# Nanobody mutations against an Immunity protein 35 domain-containing protein

The target is an Immunity protein 35 domain-containing protein from a Pseudonocardiaceae bacterium.

Target sequence, possibly a single domain: MNLHVLDETLRRLGIPTTLVSLGSGVDSAWCVVPADSGSWEVYWLSQGTTYSHVVLDDEPTACYCLLGKLVYDQVLAGEFELPG

Starting nanobody, numbered sequentially along the chain: DVQLVESGGGLVHPGGSLRLSCAASGRTFLINIMGWFRQAPGKDREFVAAIRWNSGRTYYADSVQGRFTISRDNDKNSVYLQMNSLKPEDTAVYYCAASFFPKFSPDEGLYAYWGRGTQVTVSS

Folding the sequences together gives this model.
Amino acid sequence: MNLHVLDETLRRLGIPTTLVSLGSGVDSAWCVVPADSGSWEVYWLSQGTTYSHVVLDDEPTACYCLLGKLVYDQVLAGEFELPG
Amino acid sequence: DVQLVESGGGLVHPGGSLRLSCAASGRTFLINIMGWFRQAPGKDREFVAAIRWNSGRTYYADSVQGRFTISRDNDKNSVYLQMNSLKPEDTAVYYCAASFFPKFSPDEGLYAYWGRGTQVTVSS
């Protein structure tokens, strides 16, 4: 699992990629970014502030973390309005 | 990307009622939470009420619980705030706000889109 595989997986699941930023921080999105220590960060960015911020050991772990969050949110939030 | 337009503000006597409306346009299919905040003169902006778009679950500040009711109309991309038993302390500019964040929070920092506000004045 890496950023490229994560991006493809989200597209196949019909999860909007406009809410996700892979590799950099973008406002009003879930972000998965590398950190200076070789670790990886996952957070929601809003108006310069990070929310639900976690630091993870490596890229695969960060990708699985965000995938899990997004899939779970889609199931709970969009149960009657899921795409496809 | 999202535009919000409030309406329904005005002047009412204590104990009266008002209904605020907020119409959303633009990329509205990404909205998870819509809500109302208010700002009284000389005070910080504070959370009033919110509704989860897909489920209709509602959230209220303690100060308005039981007096205010938030509702939605998905067909019109609109939310409403029914304000009953109004008090002078409810006097404020009321702002409609929208968030793409998937969970409810009273933190205004999570609401990226805001209306211009509508004045509500409760006075004898």

All structures and binding outcomes described here are computed predictions rather than measurements.

## Round 1: Leu30Asn and Phe100Ile

The nanobody carrying Leu30Asn in CDR1 and Phe100Ile in CDR3 is predicted to bind worse than the starting design. Both original residues rest against target Leu19, and Phe100 also meets target Trp44. The variant has no reliable placement, so its contacts are unknown. A polar asparagine and a β-branched isoleucine may cover this hydrophobic patch poorly. The starting design remains the parent sequence.

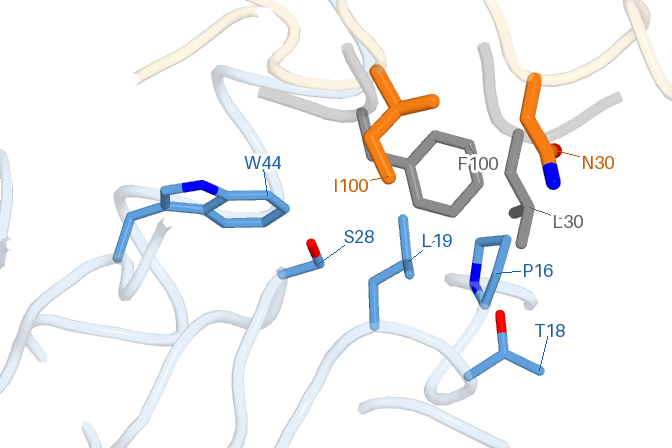
Phe100Ile and Leu30Asn near target Leu19 and Trp44, with old side chains in gray, new ones in orange and target residues in blue. Only one of the repeated predictions is pictured each time, with dashes for its possible hydrogen bonds; the discussion ignores those that don't recur across predictions.

## Round 2: Arg27Leu, Phe101Arg and Leu110Ala

Predicted affinity is lower with Arg27Leu, Phe101Arg and Leu110Ala, and no dependable complex emerges. In the parent sequence, Arg27 of CDR1 only grazes target Thr18, whereas in CDR3 Phe101 lies against target Trp30 and Trp44, and Leu110 against target Tyr51. Introducing a charge and shortening a hydrophobic side chain could each weaken packing on these rings.

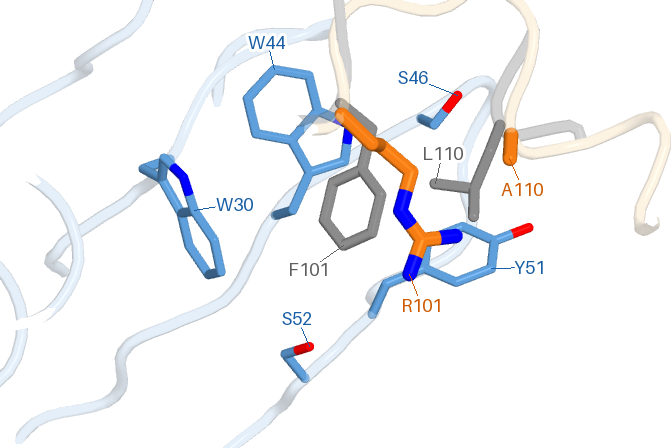
Phe101Arg and Leu110Ala, overlaid on the parent pose, near target Trp30, Trp44 and Tyr51.

## Round 3: Arg27Tyr, Asn54Phe and Gly109His

Together, Arg27Tyr, Asn54Phe and Gly109His give a predicted loss. Arg27 is peripheral, but Asn54 in CDR2 hydrogen-bonds to the backbone of target Ala77, and the Gly109 backbone in CDR3 bonds to target Ser46 and Gln47. Phenylalanine lacks a hydrogen-bonding side chain, and histidine may constrain the loop, although the variant's position is too uncertain to check either idea.

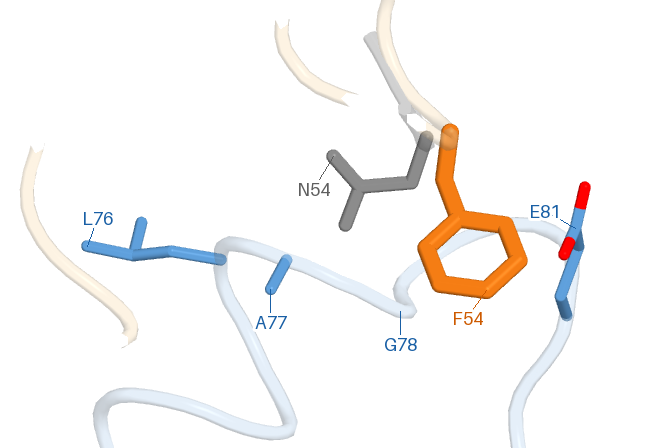
Asn54Phe, superimposed on the parent pose, beside target Leu76, Ala77 and Gly78.

## Round 4: Glu108Asn, Gly109Tyr and Ala112His

The predicted effect of the CDR3 mutations Glu108Asn, Gly109Tyr and Ala112His is negative. Originally, Glu108 and Ala112 brush target Gln47, and Ala112 also brushes target Ser28. The variant does not dock convincingly. Larger side chains may crowd the stretch where Gly109 makes its backbone bonds, but no mutation can be singled out. The parent sequence is still the starting design.

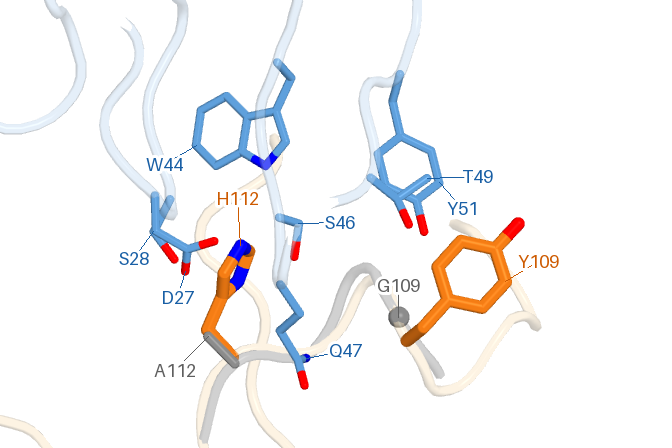
Gly109Tyr and Ala112His, laid over the parent pose, near target Ser28, Ser46 and Gln47.

## Round 5: Asn32Arg, Ser55Gly and Phe100Leu

With Asn32Arg, Ser55Gly and Phe100Leu, the nanobody is predicted to bind better. Asn32 in CDR1 has no lasting contact, whereas the longer, positive arginine forms a salt bridge with Asp73 on a target helix. Leu100 preserves the packing on target Leu19 and Trp44, and position 55 in CDR2 has no steady partner before or after.

Elsewhere, binder Asn54 gains packing on target Leu76 and a hydrogen bond to its backbone. Binder Phe101 now reaches target Tyr51, while binder Asp107 stops packing there. The salt bridge is a plausible source of the gain, though its contribution is not isolated. All three mutations enter the parent sequence.

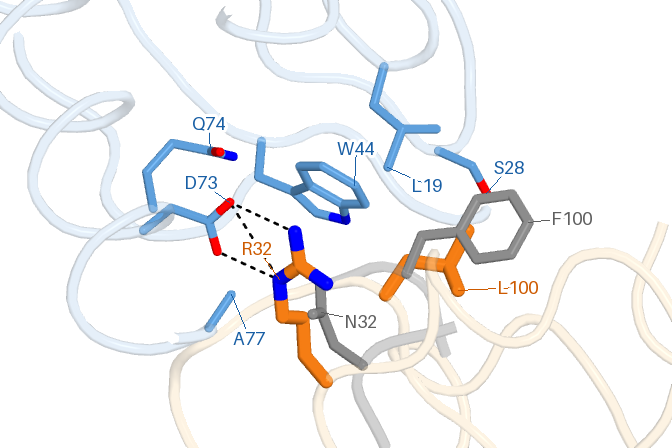
Phe100Leu and Asn32Arg with target Leu19, Trp44, Asp73 and Ala77.

## Round 6: Lys103Phe

Lys103Phe in CDR3 brings a predicted gain on its own. The lysine makes only glancing contact with target Ser52, whereas the phenylalanine settles against Tyr72 and Leu76 on the target helix. Its ring probably buries nonpolar surface that the flexible, charged lysine leaves uncovered. The mutation is carried forward.

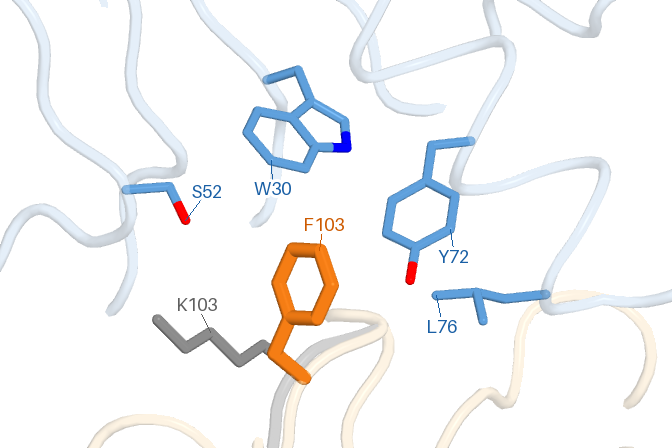
Lys103Phe beside target Ser52, Tyr72 and Leu76.

## Round 7: Phe29Ser and Pro106Asp

Predicted affinity is higher with Phe29Ser in CDR1 and Pro106Asp in CDR3. Neither position touches the target consistently with either residue, so contacts do not explain the result. An indirect effect on loop shape is possible. Both mutations join the parent sequence.

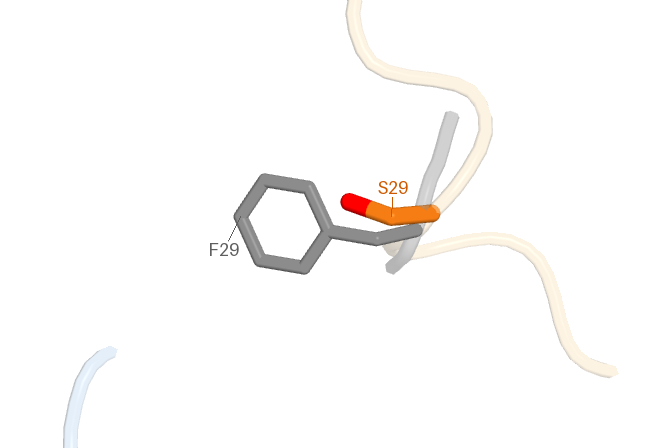
Phe29Ser, with no target residue near enough to be drawn.

## Round 8: Asn54Val and Tyr111Lys

Asn54Val and Tyr111Lys produce a large predicted loss, and neither is retained. In the parent sequence, Asn54 bonds to the backbone of target Leu76 and packs against target Ala77, while Tyr111 in CDR3 only skims target Gln47. No credible complex is obtained for the variant. Valine cannot reproduce the side-chain hydrogen bond, but replacing the tyrosine ring with a charged chain may matter too.

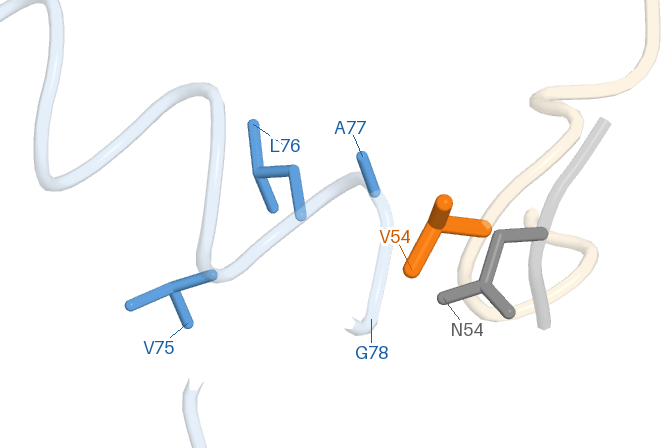
Asn54Val, overlaid on the parent pose, next to target Leu76 and Ala77.

## Round 9: Arg32Ala, Asn54Asp and Pro102Thr

The combination of Arg32Ala, Asn54Asp and Pro102Thr is predicted to bind much worse, with no trustworthy placement. Alanine cannot maintain the salt bridge to target Asp73. Aspartate lacks the amide donor that asparagine can offer the target backbone. Threonine may loosen CDR3 where Pro102 sits against target Trp30 and Asp73. Any of these could contribute, and the parent sequence stands.

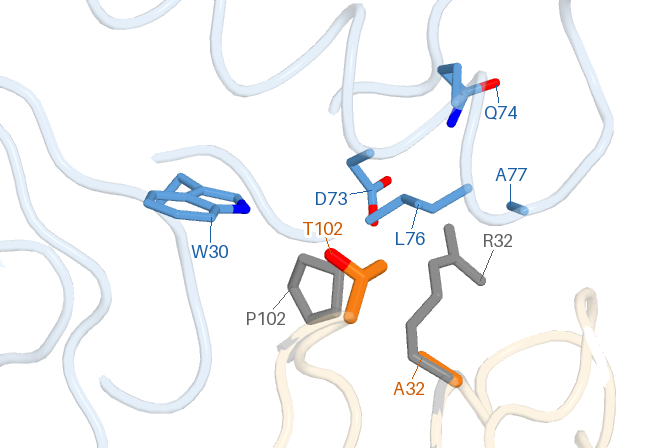
Pro102Thr and Arg32Ala, superimposed on the parent pose, near target Trp30, Asp73 and Ala77.

## Round 10: Arg32Asn, Gly55Ser and Leu100Phe

Predicted affinity is far lower after Arg32Asn, Gly55Ser and Leu100Phe, which reverse round 5. The variant lacks a well-defined binding position. Asparagine gives up the charge and reach that let Arg32 pair with target Asp73 and lie against target Ala77. The round 5 mutations thus appear to remain important as a group, and they stay.

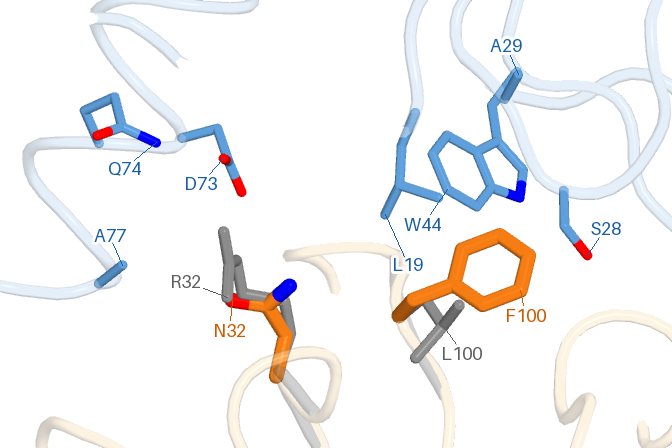
Leu100Phe and Arg32Asn, laid over the parent pose, near target Leu19, Trp44 and Asp73.

## Round 11: Thr28Ile and Phe103Gly

Thr28Ile with Phe103Gly has a negative predicted effect and is set aside. Binder position 28 in CDR1 has no stable contact either way. Glycine at 103 abandons the packing on target Tyr72 and Leu76, and binder Asp107 loses its packing on target Tyr51, which the parent sequence has regained. Given round 6, the missing ring is the likelier cause.

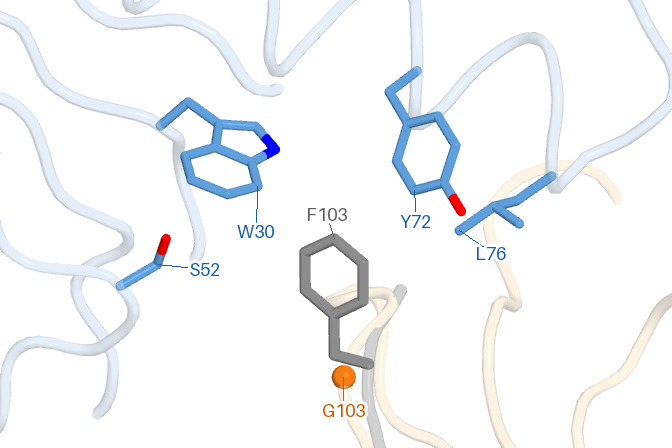
Phe103Gly beside target Tyr72 and Leu76.

## Round 12: Tyr111Thr

Tyr111Thr alone causes a large predicted loss and leaves the nanobody without a reliable pose. The tyrosine's faint contact with target Gln47 does not account for so large an effect. Its ring may instead support the shape of CDR3, a role that lysine could also fail to fill in round 8. Tyr111 is kept.

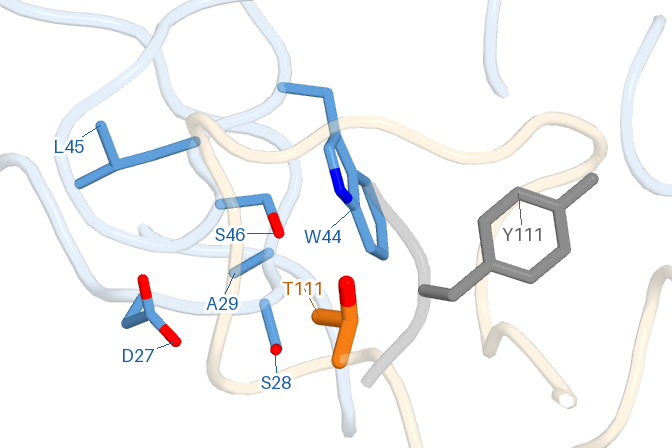
Tyr111Thr, overlaid on the parent pose, near target Ser28, Trp44 and Ser46.

## Round 13: Leu110Tyr and Tyr111Arg

The variant with Leu110Tyr and Tyr111Arg is predicted to bind far worse and is discarded. Its orientation on the target is unresolved. Tyrosine may be too bulky where Leu110 meets target Tyr51, but round 12 shows that replacing Tyr111 can suffice for a large predicted loss, so the effect at position 110 remains uncertain.

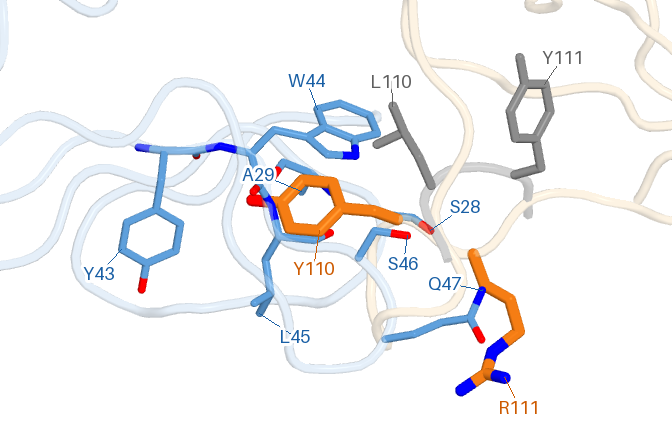
Leu110Tyr and Tyr111Arg, superimposed on the parent pose, near target Trp44, Ser46 and Gln47.

## Round 14: Asn54Tyr, Phe103Arg and Gly109Asn

The predicted effect of Asn54Tyr, Phe103Arg and Gly109Asn is strongly negative. Tyr54 still touches target Ala77 but loses the bond to the target Leu76 backbone. Arg103 exchanges packing on target Tyr72 and Leu76 for a hydrogen bond to target Ser52. Binder Arg32 also loses its packing on target Ala77, as does binder Pro102 on target Trp30.

Asn109 keeps the backbone bonds to target Ser46 and Gln47 and adds packing on the latter, so those bonds do not strictly require glycine. The new contacts seem unable to offset a weakened hold on the helix, and the parent sequence is unchanged.

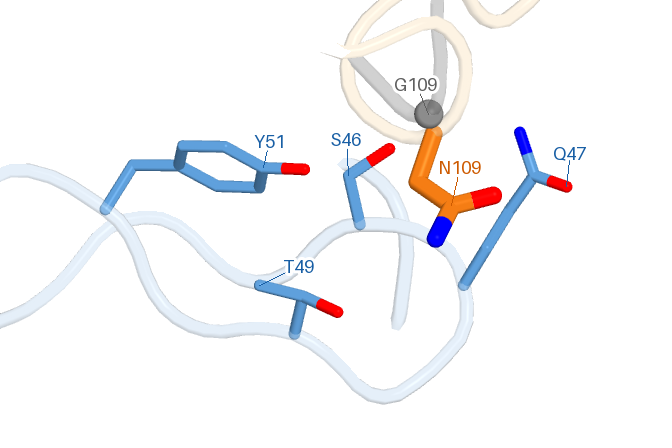
Gly109Asn beside target Ser46, Gln47 and Tyr51.

## Round 15: Phe101Met

Predicted affinity is much lower with Phe101Met, which is rejected. Phe101 nestles among target Trp30, Trp44, Tyr51 and Ser52, whereas the methionine variant finds no convincing position. Since methionine is also hydrophobic, this site probably calls for the flat, rigid shape of an aromatic ring.

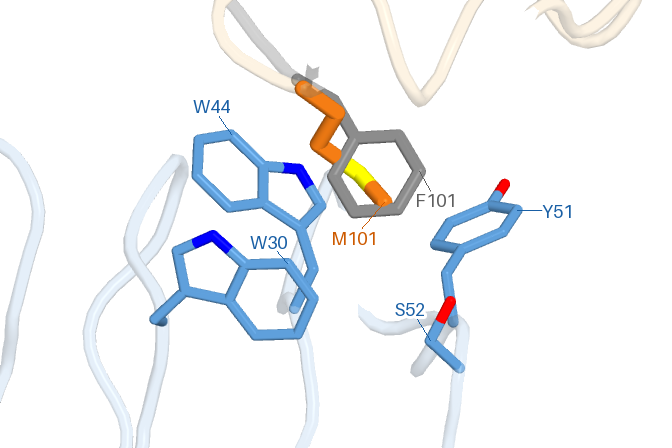
Phe101Met, laid over the parent pose, among target Trp30, Trp44, Tyr51 and Ser52.

## Round 16: Phe101Tyr and Asp107Asn

Phe101Tyr and Asp107Asn leave predicted affinity essentially unchanged. Tyr101 retains the packing on target Trp30, Trp44 and Tyr51 and hydrogen-bonds to target Ser52. Asn107, like the aspartate, both bonds to and packs on target Tyr51. The result is consistent with a need for a ring at 101 and a polar, though not necessarily charged, group at 107. The parent sequence is retained.

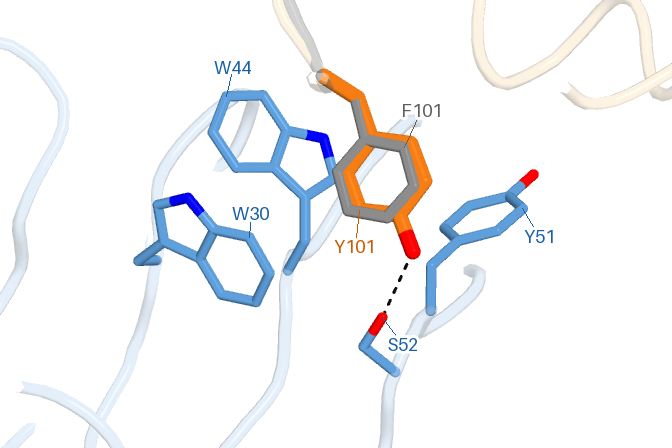
Phe101Tyr among target Trp30, Trp44, Tyr51 and Ser52.

## Round 17: Met34Ile

The single mutation Met34Ile in CDR1 is predicted to bind better. Neither side chain has a persistent target contact, but the backbone of binder Tyr111 recovers a hydrogen bond to target Gln47 that is present in the starting design. Isoleucine may adjust the nanobody's internal packing and thereby the position of CDR3. It is adopted into the parent sequence.

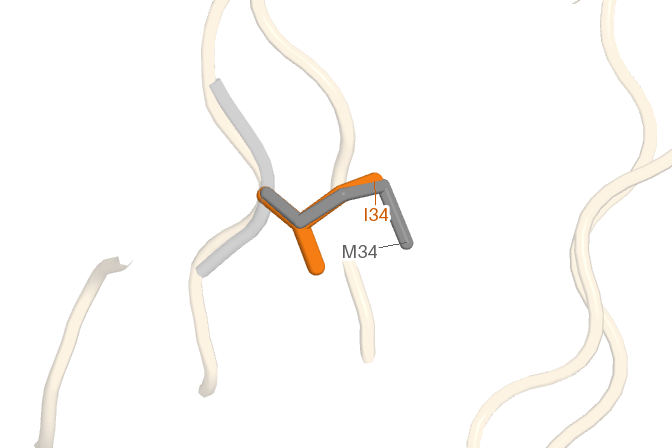
Met34Ile, with no target residue within drawing range.

## Round 18: Arg52Leu

Arg52Leu in CDR2 results in a large predicted loss. The arginine only brushes target Leu76, and the leucine makes no steady contact. Although binder Asn54 gains a bond to the target Ala77 backbone, binder Phe103 comes away from target Leu76 and binder Tyr111 loses its bond to target Gln47. Arg52 may therefore help organize the binding loops, and it is kept.

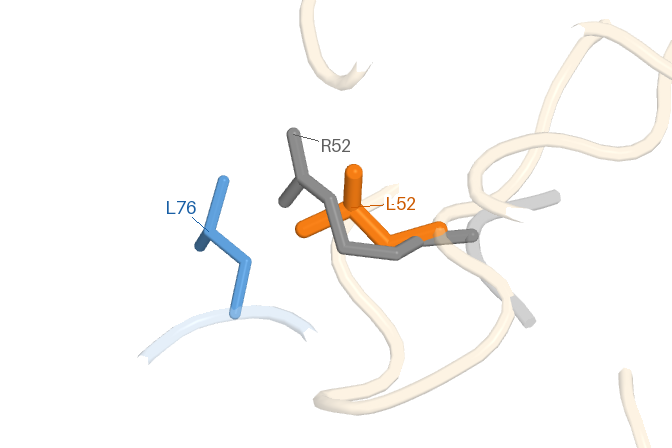
Arg52Leu next to target Leu76.

## Round 19: Pro102Trp

With Pro102Trp, the nanobody is predicted to bind much worse, and no dependable pose is found. Pro102 fits against target Trp30 between the binder's Phe101 and Phe103. Tryptophan is far larger and, like threonine in round 9, lacks proline's backbone constraint, so it may disturb the placement of both rings. The mutation is dropped.

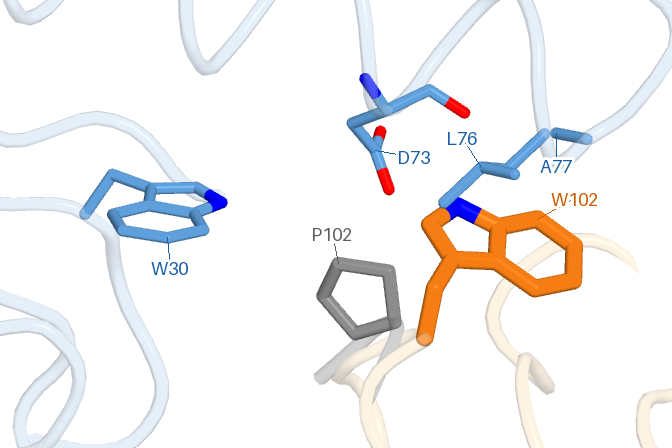
Pro102Trp, overlaid on the parent pose, near target Trp30, Asp73 and Leu76.

## The resulting design

The best design is that of round 17, carrying Phe29Ser, Asn32Arg, Met34Ile, Ser55Gly, Phe100Leu, Lys103Phe and Pro106Asp. It is predicted to bind far better than the starting nanobody, and its interface is modelled with confidence.

Final sequence: DVQLVESGGGLVHPGGSLRLSCAASGRTSLIRIIGWFRQAPGKDREFVAAIRWNGGRTYYADSVQGRFTISRDNDKNSVYLQMNSLKPEDTAVYYCAASLFPFFSDDEGLYAYWGRGTQVTVSS

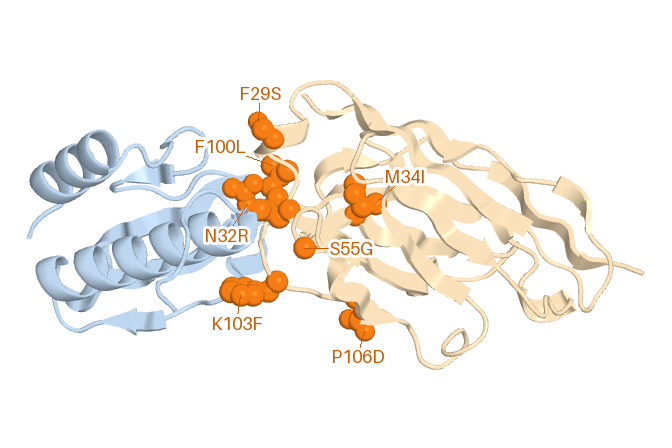
The final complex, with the target in pale blue, the nanobody in pale orange and side chains that differ from the start as orange spheres.

## What the predictions favor against this target

On the target's strands, the predictions favor an aromatic ring at binder position 101, set among target Trp30, Trp44 and Tyr51, with a compact proline beside it at 102. Binder Leu30 and Leu100 cover target Leu19, and Leu110 and a polar residue at 107 engage target Tyr51. The binder backbone at 109 and 111 supplies hydrogen bonds around target Ser46 and Gln47.

On the helix, they favor binder Phe103 against target Tyr72 and Leu76, Arg32 opposite target Asp73, and Asn54 bonding to the target backbone. Of these, only Phe103 is supported by a single mutation.

The predictions argue against a non-aromatic residue at 101, a bulky one at 102, and a charged or absent side chain at 103. They also favor Ile34, Arg52 and Tyr111 in the binder, despite limited or no direct contact, probably because these residues help hold the loops in place.